A tyrosine, set on a helix among lysines and an arginine, is the most distinctive residue of this site on the target, a DUF3795 domain-containing protein from Bacillota. The structures here are computed, and every effect on binding comes from a calculated interface score rather than an experiment.

Target sequence: MKKNDLLRLIAPCGLLCYTCDAMKDGVINKAAKRLLYVLGSYDSFLESSPEARPISEKYSSFKEVLEYLANVKCNGCREDRCLKTNCFVPECTQNHNILFCYECKDFPCDRTGFSDDLKEKWIRKNKKIEEIGIEKFFEEEKDLPHYSS

Starting 94-residue minibinder: HFFHEESEDFEEFLEEILELLVEDPEEVIAIFDEMSRMESINLLFDLGEYLEEEGNDEAAHLVWAAIDKLMKADDDESRELIAAFLRVLAEKLQ

Predicted complex (target, then binder):
């Protein structure tokens, strides 16, 4: 995988855009599109089967969430502004002409507004990138859940 | 399927499909024509993931773009789209 492709998939904060729920063609988006396609007209099937009442009553809400996940448009934190978090890290790293926060002399700083848990993860991910490089970092992280403690 | 670890046998199958695609796209199109729409779409998903793992991001992006179009197509449109896409992918892989 080329360096520029890896940089699209790894945010400046060290979290993976590849596993983010907002990432177009990321892990979650691809899984949602695949499931939505396989289900097809499942709502029509459920409506024709009155005995399926518990699932039928819940399916429309589930489908709304699935369609949301299948239709996300983010191209990564280095290219698109994230409306979910209002995070300043991508802008900050661009203004300093650096690719990752660990390259900043003030790292780790208190300017991010991260919770204690997110700050610990931010520091850990950036130090790992510095230690092993982006290619090995991506290979080790790509199969891990994005939303984990 | 997408929660399953890929075996070496399955990765070898995907590689053989891509090699055949370069050698004879019409034969691969015939293979897809014998598959259900669901089987075809799932194989395209698997091929796209394999291409990403091999570092061929340009080819993988073509697969993802084709899947986006296929999610909006009916069965008749899908077969024509898959055939046209496979010819484009074959050219890209050369």
């Amino acid at each position: 995988m080329k360096k520029n492709d890896l940089l699209r998939l790894i945010a400046p904060c060290g979290l993976l855009c590849y596993t983010c729920d907002a990432m177009k063609d990321g892990v979650i988006n691809k899984a949602a599109k695949r499931l939505l396609y396989v289900l097809g007209s499942y709502d029509s099937f459920l409506e024709s089967s009155p005995e399926a009442r518990p699932i039928s009553e819940k399916y429309s809400s589930f489908k709304e969430v699935l369609e949301y996940l299948a239709n996300v448009k983010c191209n990564g934190c280095r290219e698109d502004r994230c409306l979910k978090t209002n995070c300043f890290v991508p802008e900050c790293t661009q203004n300093h002409n650096i690719l990752f926060c660990y390259e900043c002399k003030d790292f780790p700083c208190d300017r991010t507004g991260f919770s204690d848990d997110l700050k610990e993860k931010w520091i850990r991910k950036n130090k790992k990138i510095e230690e092993i490089g982006i290619e090995k970092f991506f290979e080790e992280e790509k199969d891990l859940p994005h939303y984990s403690s | 399927h997408f929660f399953h670890e890929e075996s070496e046998d399955f990765e070898e199958f995907l590689e053989e499909i891509l090699e055949l695609l370069v050698e004879d796209p019409e034969e691969v199109i015939a293979i897809f024509d014998e598959m259900s729409r669901m089987e075809s779409i799932n194989l395209l998903f698997d091929l796209g993931e394999y291409l990403e793992e091999e570092g061929n991001d340009e080819a993988a992006h073509l697969v993802w773009a084709a899947i986006d179009k296929l999610m909006k197509a009916d069965d008749d449109e899908s077969r024509e789209l898959i055939a046209a896409f496979l010819r484009v992918l074959a050219e890209k892989l050369q």

All substitutions are in the binder, and each candidate is built on and compared with the current lead, initially the starting design.

## Positions 1, 55 and 57

The starting design has no reliable pose. What comes of changing histidine 1 to tyrosine, glycine 55 to glutamine and aspartate 57 to asparagine?

Prediction: The candidate is about level by the score and is set aside. Its placement remains uncertain.

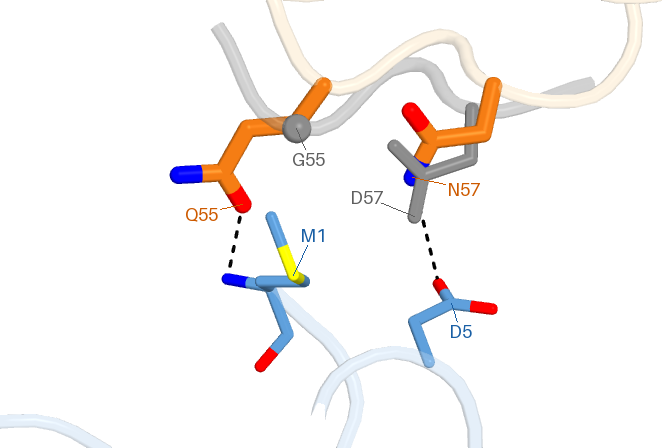
Aspartate 57 to asparagine and glycine 55 to glutamine near target Met1 and Asp5, with old side chains gray, new ones orange and target residues blue. Here and below, any dashes link polar atoms that lie close in one sampled model; the description keeps to bonds found in a majority of the models.

## Position 41

Ile41, in helix 3, has no contacts that can be assigned yet. What does isoleucine 41 to valine do?

Prediction: Superior by the score, this becomes the current lead. A pose emerges with Val41 against target Tyr37, perhaps because the shorter side chain lets the helix sit closer.

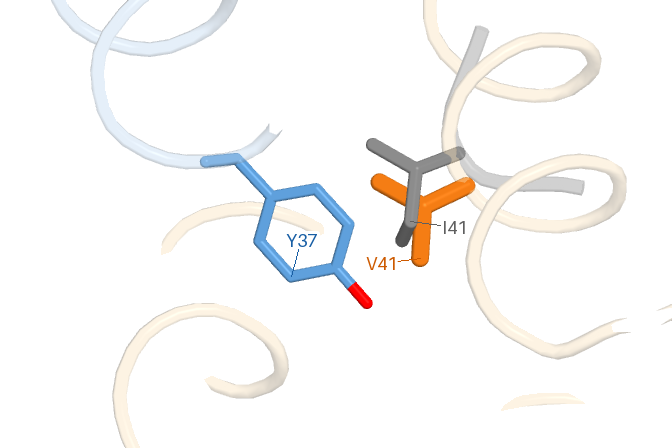
Isoleucine 41 to valine beside target Tyr37.

## Positions 3, 58 and 68

Phe3 and Glu58 make no consistent contact, while Asp68 in helix 4 forms salt bridges with target Lys24 and Lys33, near Asp25. How do phenylalanine 3 to methionine, glutamate 58 to isoleucine and aspartate 68 to histidine fare?

Prediction: The candidate is far inferior by the score and has no dependable pose. Losing Asp68's charge is a plausible cause, though it is not isolated here.

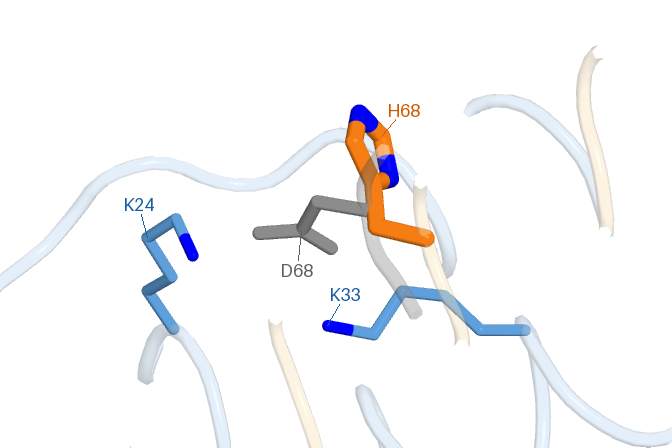
Aspartate 68 to histidine, overlaid on the earlier pose, with target Lys24 and Lys33.

## Position 61

His61, in helix 4, hydrogen-bonds to target Arg8. What follows from histidine 61 to arginine?

Prediction: The score hardly moves, so the current lead stays. Arg61 pairs with target Asp5 but lies near the positive Arg8, and these effects may cancel.

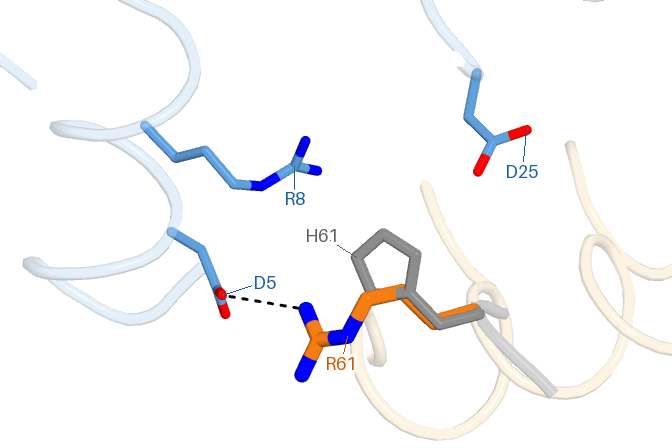
Histidine 61 to arginine with target Asp5, Arg8 and Asp25.

## Positions 1, 42 and 57

His1 has no lasting contact, Asn42 hydrogen-bonds to target Arg34, and Asp57 rests against target Met1 and the like-charged Asp5. What about histidine 1 to serine, asparagine 42 to leucine and aspartate 57 to tyrosine?

Prediction: The combination is superior by the score and is carried forward. Leu42 lies against target Arg34 and Val38, Tyr57 meets Met1 and Leu9, and Ser1 stays uninvolved. Added nonpolar contact and relief of repulsion may both contribute.

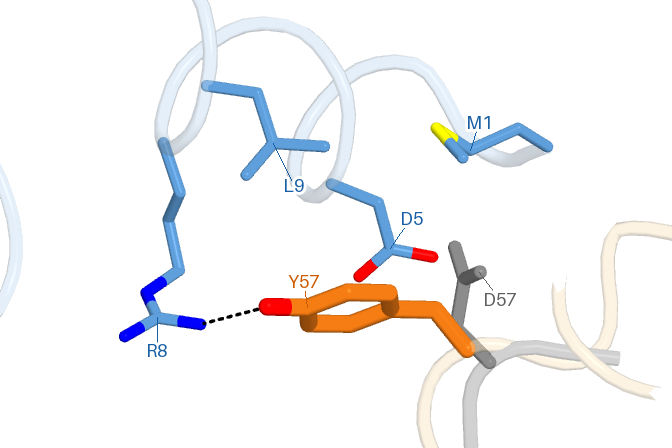
Aspartate 57 to tyrosine with target Met1, Asp5, Arg8 and Leu9.

## Positions 46, 58 and 61

Asp46 forms a salt bridge with target Arg34, while Glu58 and His61 graze target Lys2 and Asp25, respectively. How does the binder take aspartate 46 to asparagine, glutamate 58 to arginine and histidine 61 to glutamate?

Prediction: By the score it is far inferior, and its pose becomes uncertain. The lost salt bridge may matter, as may like charges introduced near Lys2 and Asp25.

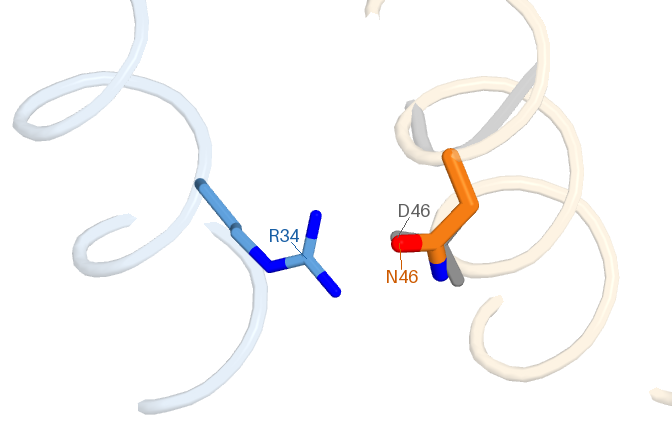
Aspartate 46 to asparagine, overlaid on the earlier pose, with target Arg34.

## Positions 45, 55 and 58

Phe45 lies against target Lys33 and Arg34, Gly55 brushes target Met1, and Glu58 brushes Lys2. What results from phenylalanine 45 to leucine, glycine 55 to serine and glutamate 58 to isoleucine?

Prediction: This set is far inferior by the score, with no clear placement. Leucine may cover the long basic side chains less well than a flat ring, but the other substitutions could also be responsible.

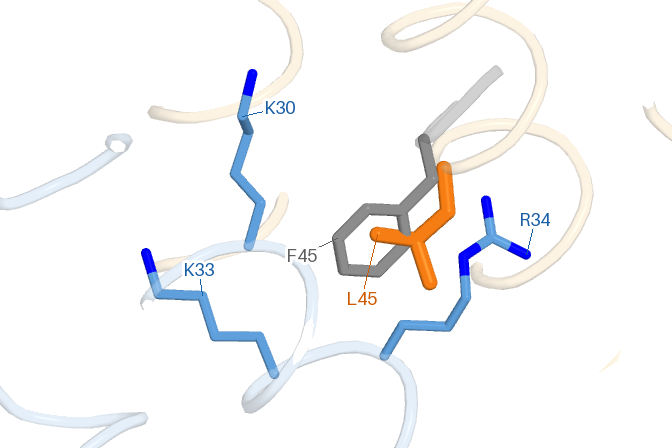
Phenylalanine 45 to leucine with target Lys30, Lys33 and Arg34.

## Position 71

Met71, in helix 4, leans on target Lys33. What is the effect of methionine 71 to tyrosine?

Prediction: The substitution is inferior by the score and is dropped. Tyr71 trades Lys33 for target Leu36 and Tyr37, and its rigid ring may fit less comfortably than flexible methionine.

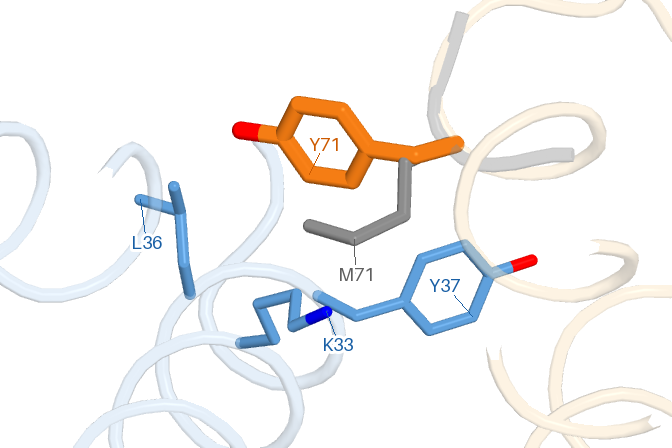
Methionine 71 to tyrosine with target Lys33, Leu36 and Tyr37.

## Positions 45, 46 and 49

Along helix 3, Phe45 covers target Lys33 and Arg34, Asp46 pairs with Arg34, and Glu49 pairs with Lys30. Where do phenylalanine 45 to tyrosine, aspartate 46 to proline and glutamate 49 to glutamine lead?

Prediction: They give a candidate that is far inferior by the score and cannot be placed reliably. Likely contributors are the removed negative charges and proline's tendency to disrupt helices.

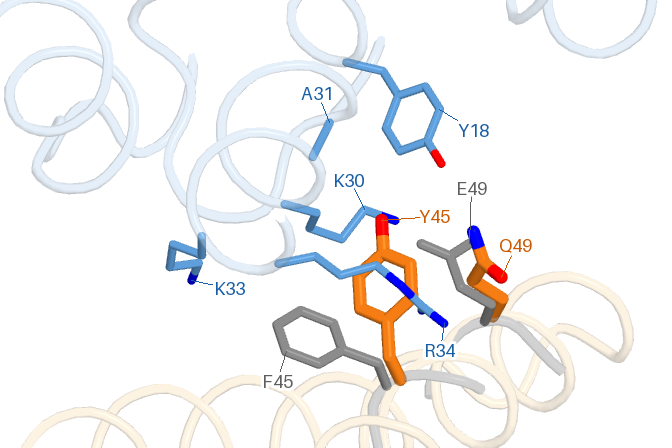
Phenylalanine 45 to tyrosine and glutamate 49 to glutamine, overlaid on the earlier pose, with target Tyr18, Lys30, Ala31, Lys33 and Arg34.

## Positions 46, 49 and 64

Asp46 and Glu49 pair with target Arg34 and Lys30, and Trp64 rests on target Asp25 and Lys30. What happens with aspartate 46 to tryptophan, glutamate 49 to tyrosine and tryptophan 64 to glutamate?

Prediction: The result is far inferior by the score, without a settled pose. The new rings cannot form salt bridges, and glutamate lacks tryptophan's broad surface, so either loss could explain it.

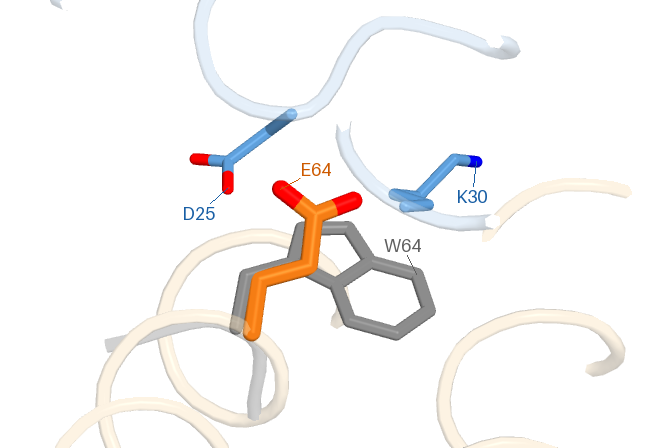
Tryptophan 64 to glutamate, overlaid on the earlier pose, with target Asp25 and Lys30.

## Position 37

The binder's Arg37, in helix 3, hydrogen-bonds to the target's Tyr37. How does arginine 37 to valine compare?

Prediction: Valine is superior by the score and joins the current lead. It only skims Tyr37, but binder Met71 gains contact with target Leu36. Removing a bulky positive residue may let the binder settle against this basic helix.

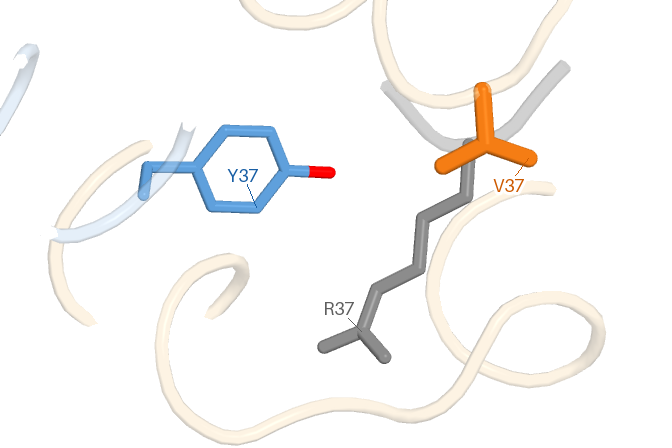
Arginine 37 to valine beside target Tyr37.

## Position 2

Phe2, in the opening loop, has no regular contact with the target. What does phenylalanine 2 to histidine bring?

Prediction: The designs are roughly tied by the score, and Phe2 stays. His2 is also off the interface, which probably explains the tie.

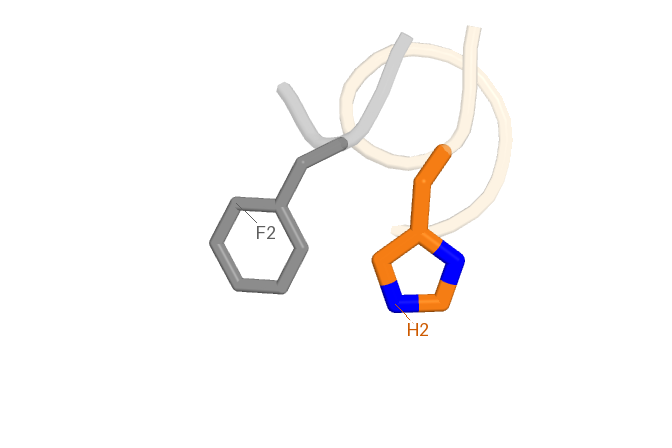
Phenylalanine 2 to histidine, with no target residue close enough to draw.

## Position 68

Asp68 bridges target Lys24 and Lys33, close to Asp25. What comes of aspartate 68 to leucine?

Prediction: This substitution alone is far inferior by the score and leaves the pose unresolved. Together with the earlier histidine candidate, it suggests that these lysines need a negative partner.

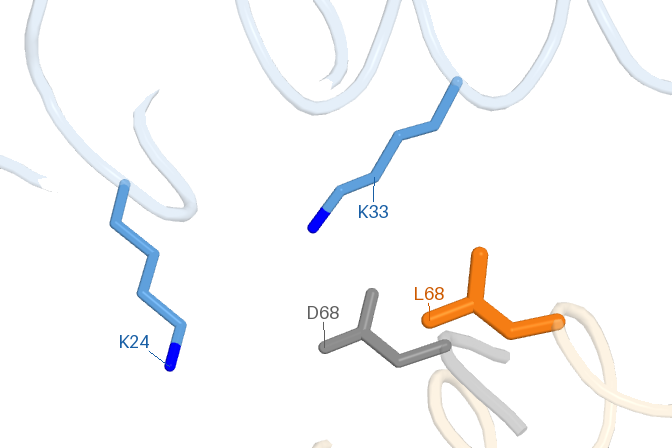
Aspartate 68 to leucine with target Lys24 and Lys33.

## Positions 38, 61 and 65

Met38 sits against target Tyr37, His61 grazes target Asp25, and Ala65 makes no stable contact. How do methionine 38 to lysine, histidine 61 to arginine and alanine 65 to aspartate fare?

Prediction: The candidate is superior by the score and becomes the current lead. Lys38 keeps the Tyr37 contact, Arg61 lies along target Arg8 despite their like charges, and Asp65 pairs with target Lys24, near Asp25. Binder Leu42 shifts from target Arg34 and Val38 to Tyr37, while binder Tyr57 gains target Tyr18 and Phe138. The new salt bridge and the repacking may both help, but no single substitution can be credited.

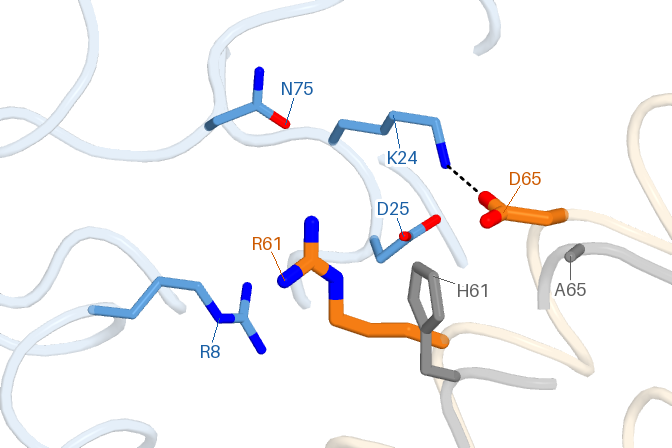
Histidine 61 to arginine and alanine 65 to aspartate with target Arg8, Lys24, Asp25 and Asn75.

## Positions 45, 58 and 71

Phe45 covers target Lys33 and Arg34, Glu58 now pairs with target Lys2, and Met71 contacts target Lys33, Leu36 and Tyr37. What follows from phenylalanine 45 to glutamine, glutamate 58 to tyrosine and methionine 71 to lysine?

Prediction: The score marks this as far inferior, and no trustworthy pose remains. Lost nonpolar packing, a broken salt bridge and positive charge near Lys33 are all possible causes.

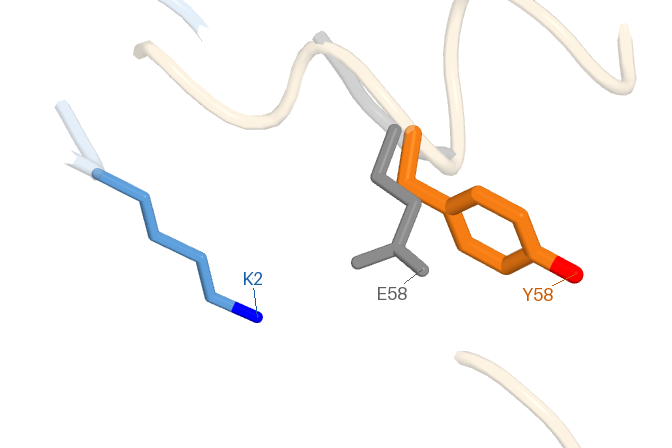
Glutamate 58 to tyrosine, overlaid on the earlier pose, with target Lys2.

## What the target wants

The best design carries Ser1, Val37, Lys38, Val41, Leu42, Tyr57, Arg61 and Asp65. It is far superior to the start by the score, with a confidently predicted interface.

Final sequence: SFFHEESEDFEEFLEEILELLVEDPEEVIAIFDEMSVKESVLLLFDLGEYLEEEGNYEAARLVWDAIDKLMKADDDESRELIAAFLRVLAEKLQ

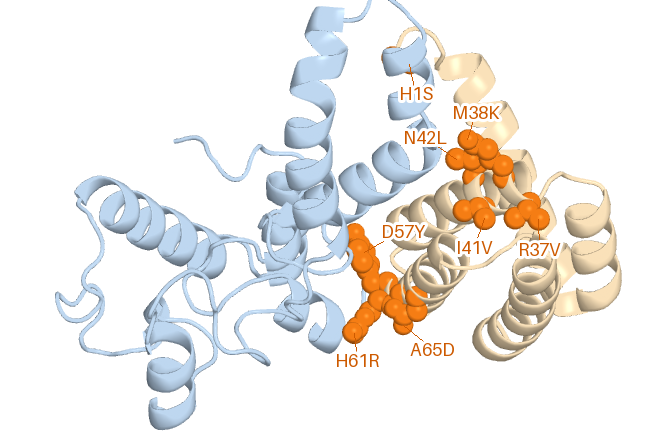
The final complex, with the target pale blue, the binder pale orange and side chains that differ from the start as orange spheres.

The predictions favor acidic residues on helices 3 and 4 facing the target's positive charges. The clearest case is binder Asp68, between target Lys24 and Lys33. Binder Asp46 pairs with Arg34, Glu49 and Glu52 with Lys30, Glu58 with Lys2, and Asp65 with Lys24, though none of these is tested alone.

Around target Tyr37, the predictions favor compact valines at binder positions 37 and 41 and flexible methionine at 71, with Leu42 and Lys38 adding packing. Aromatic rings supply broad contact elsewhere: binder Phe45 on target Lys33 and Arg34, binder Trp64 on Asp25 and Lys30, and binder Tyr57 on the patch around Met1, Leu9, Tyr18 and Phe138.

The predictions argue against removing the charge at 68 or placing tyrosine at 71. Less directly, since the evidence comes from combined substitutions, they discourage replacing Phe45, Asp46, Glu49, Glu58 or Trp64.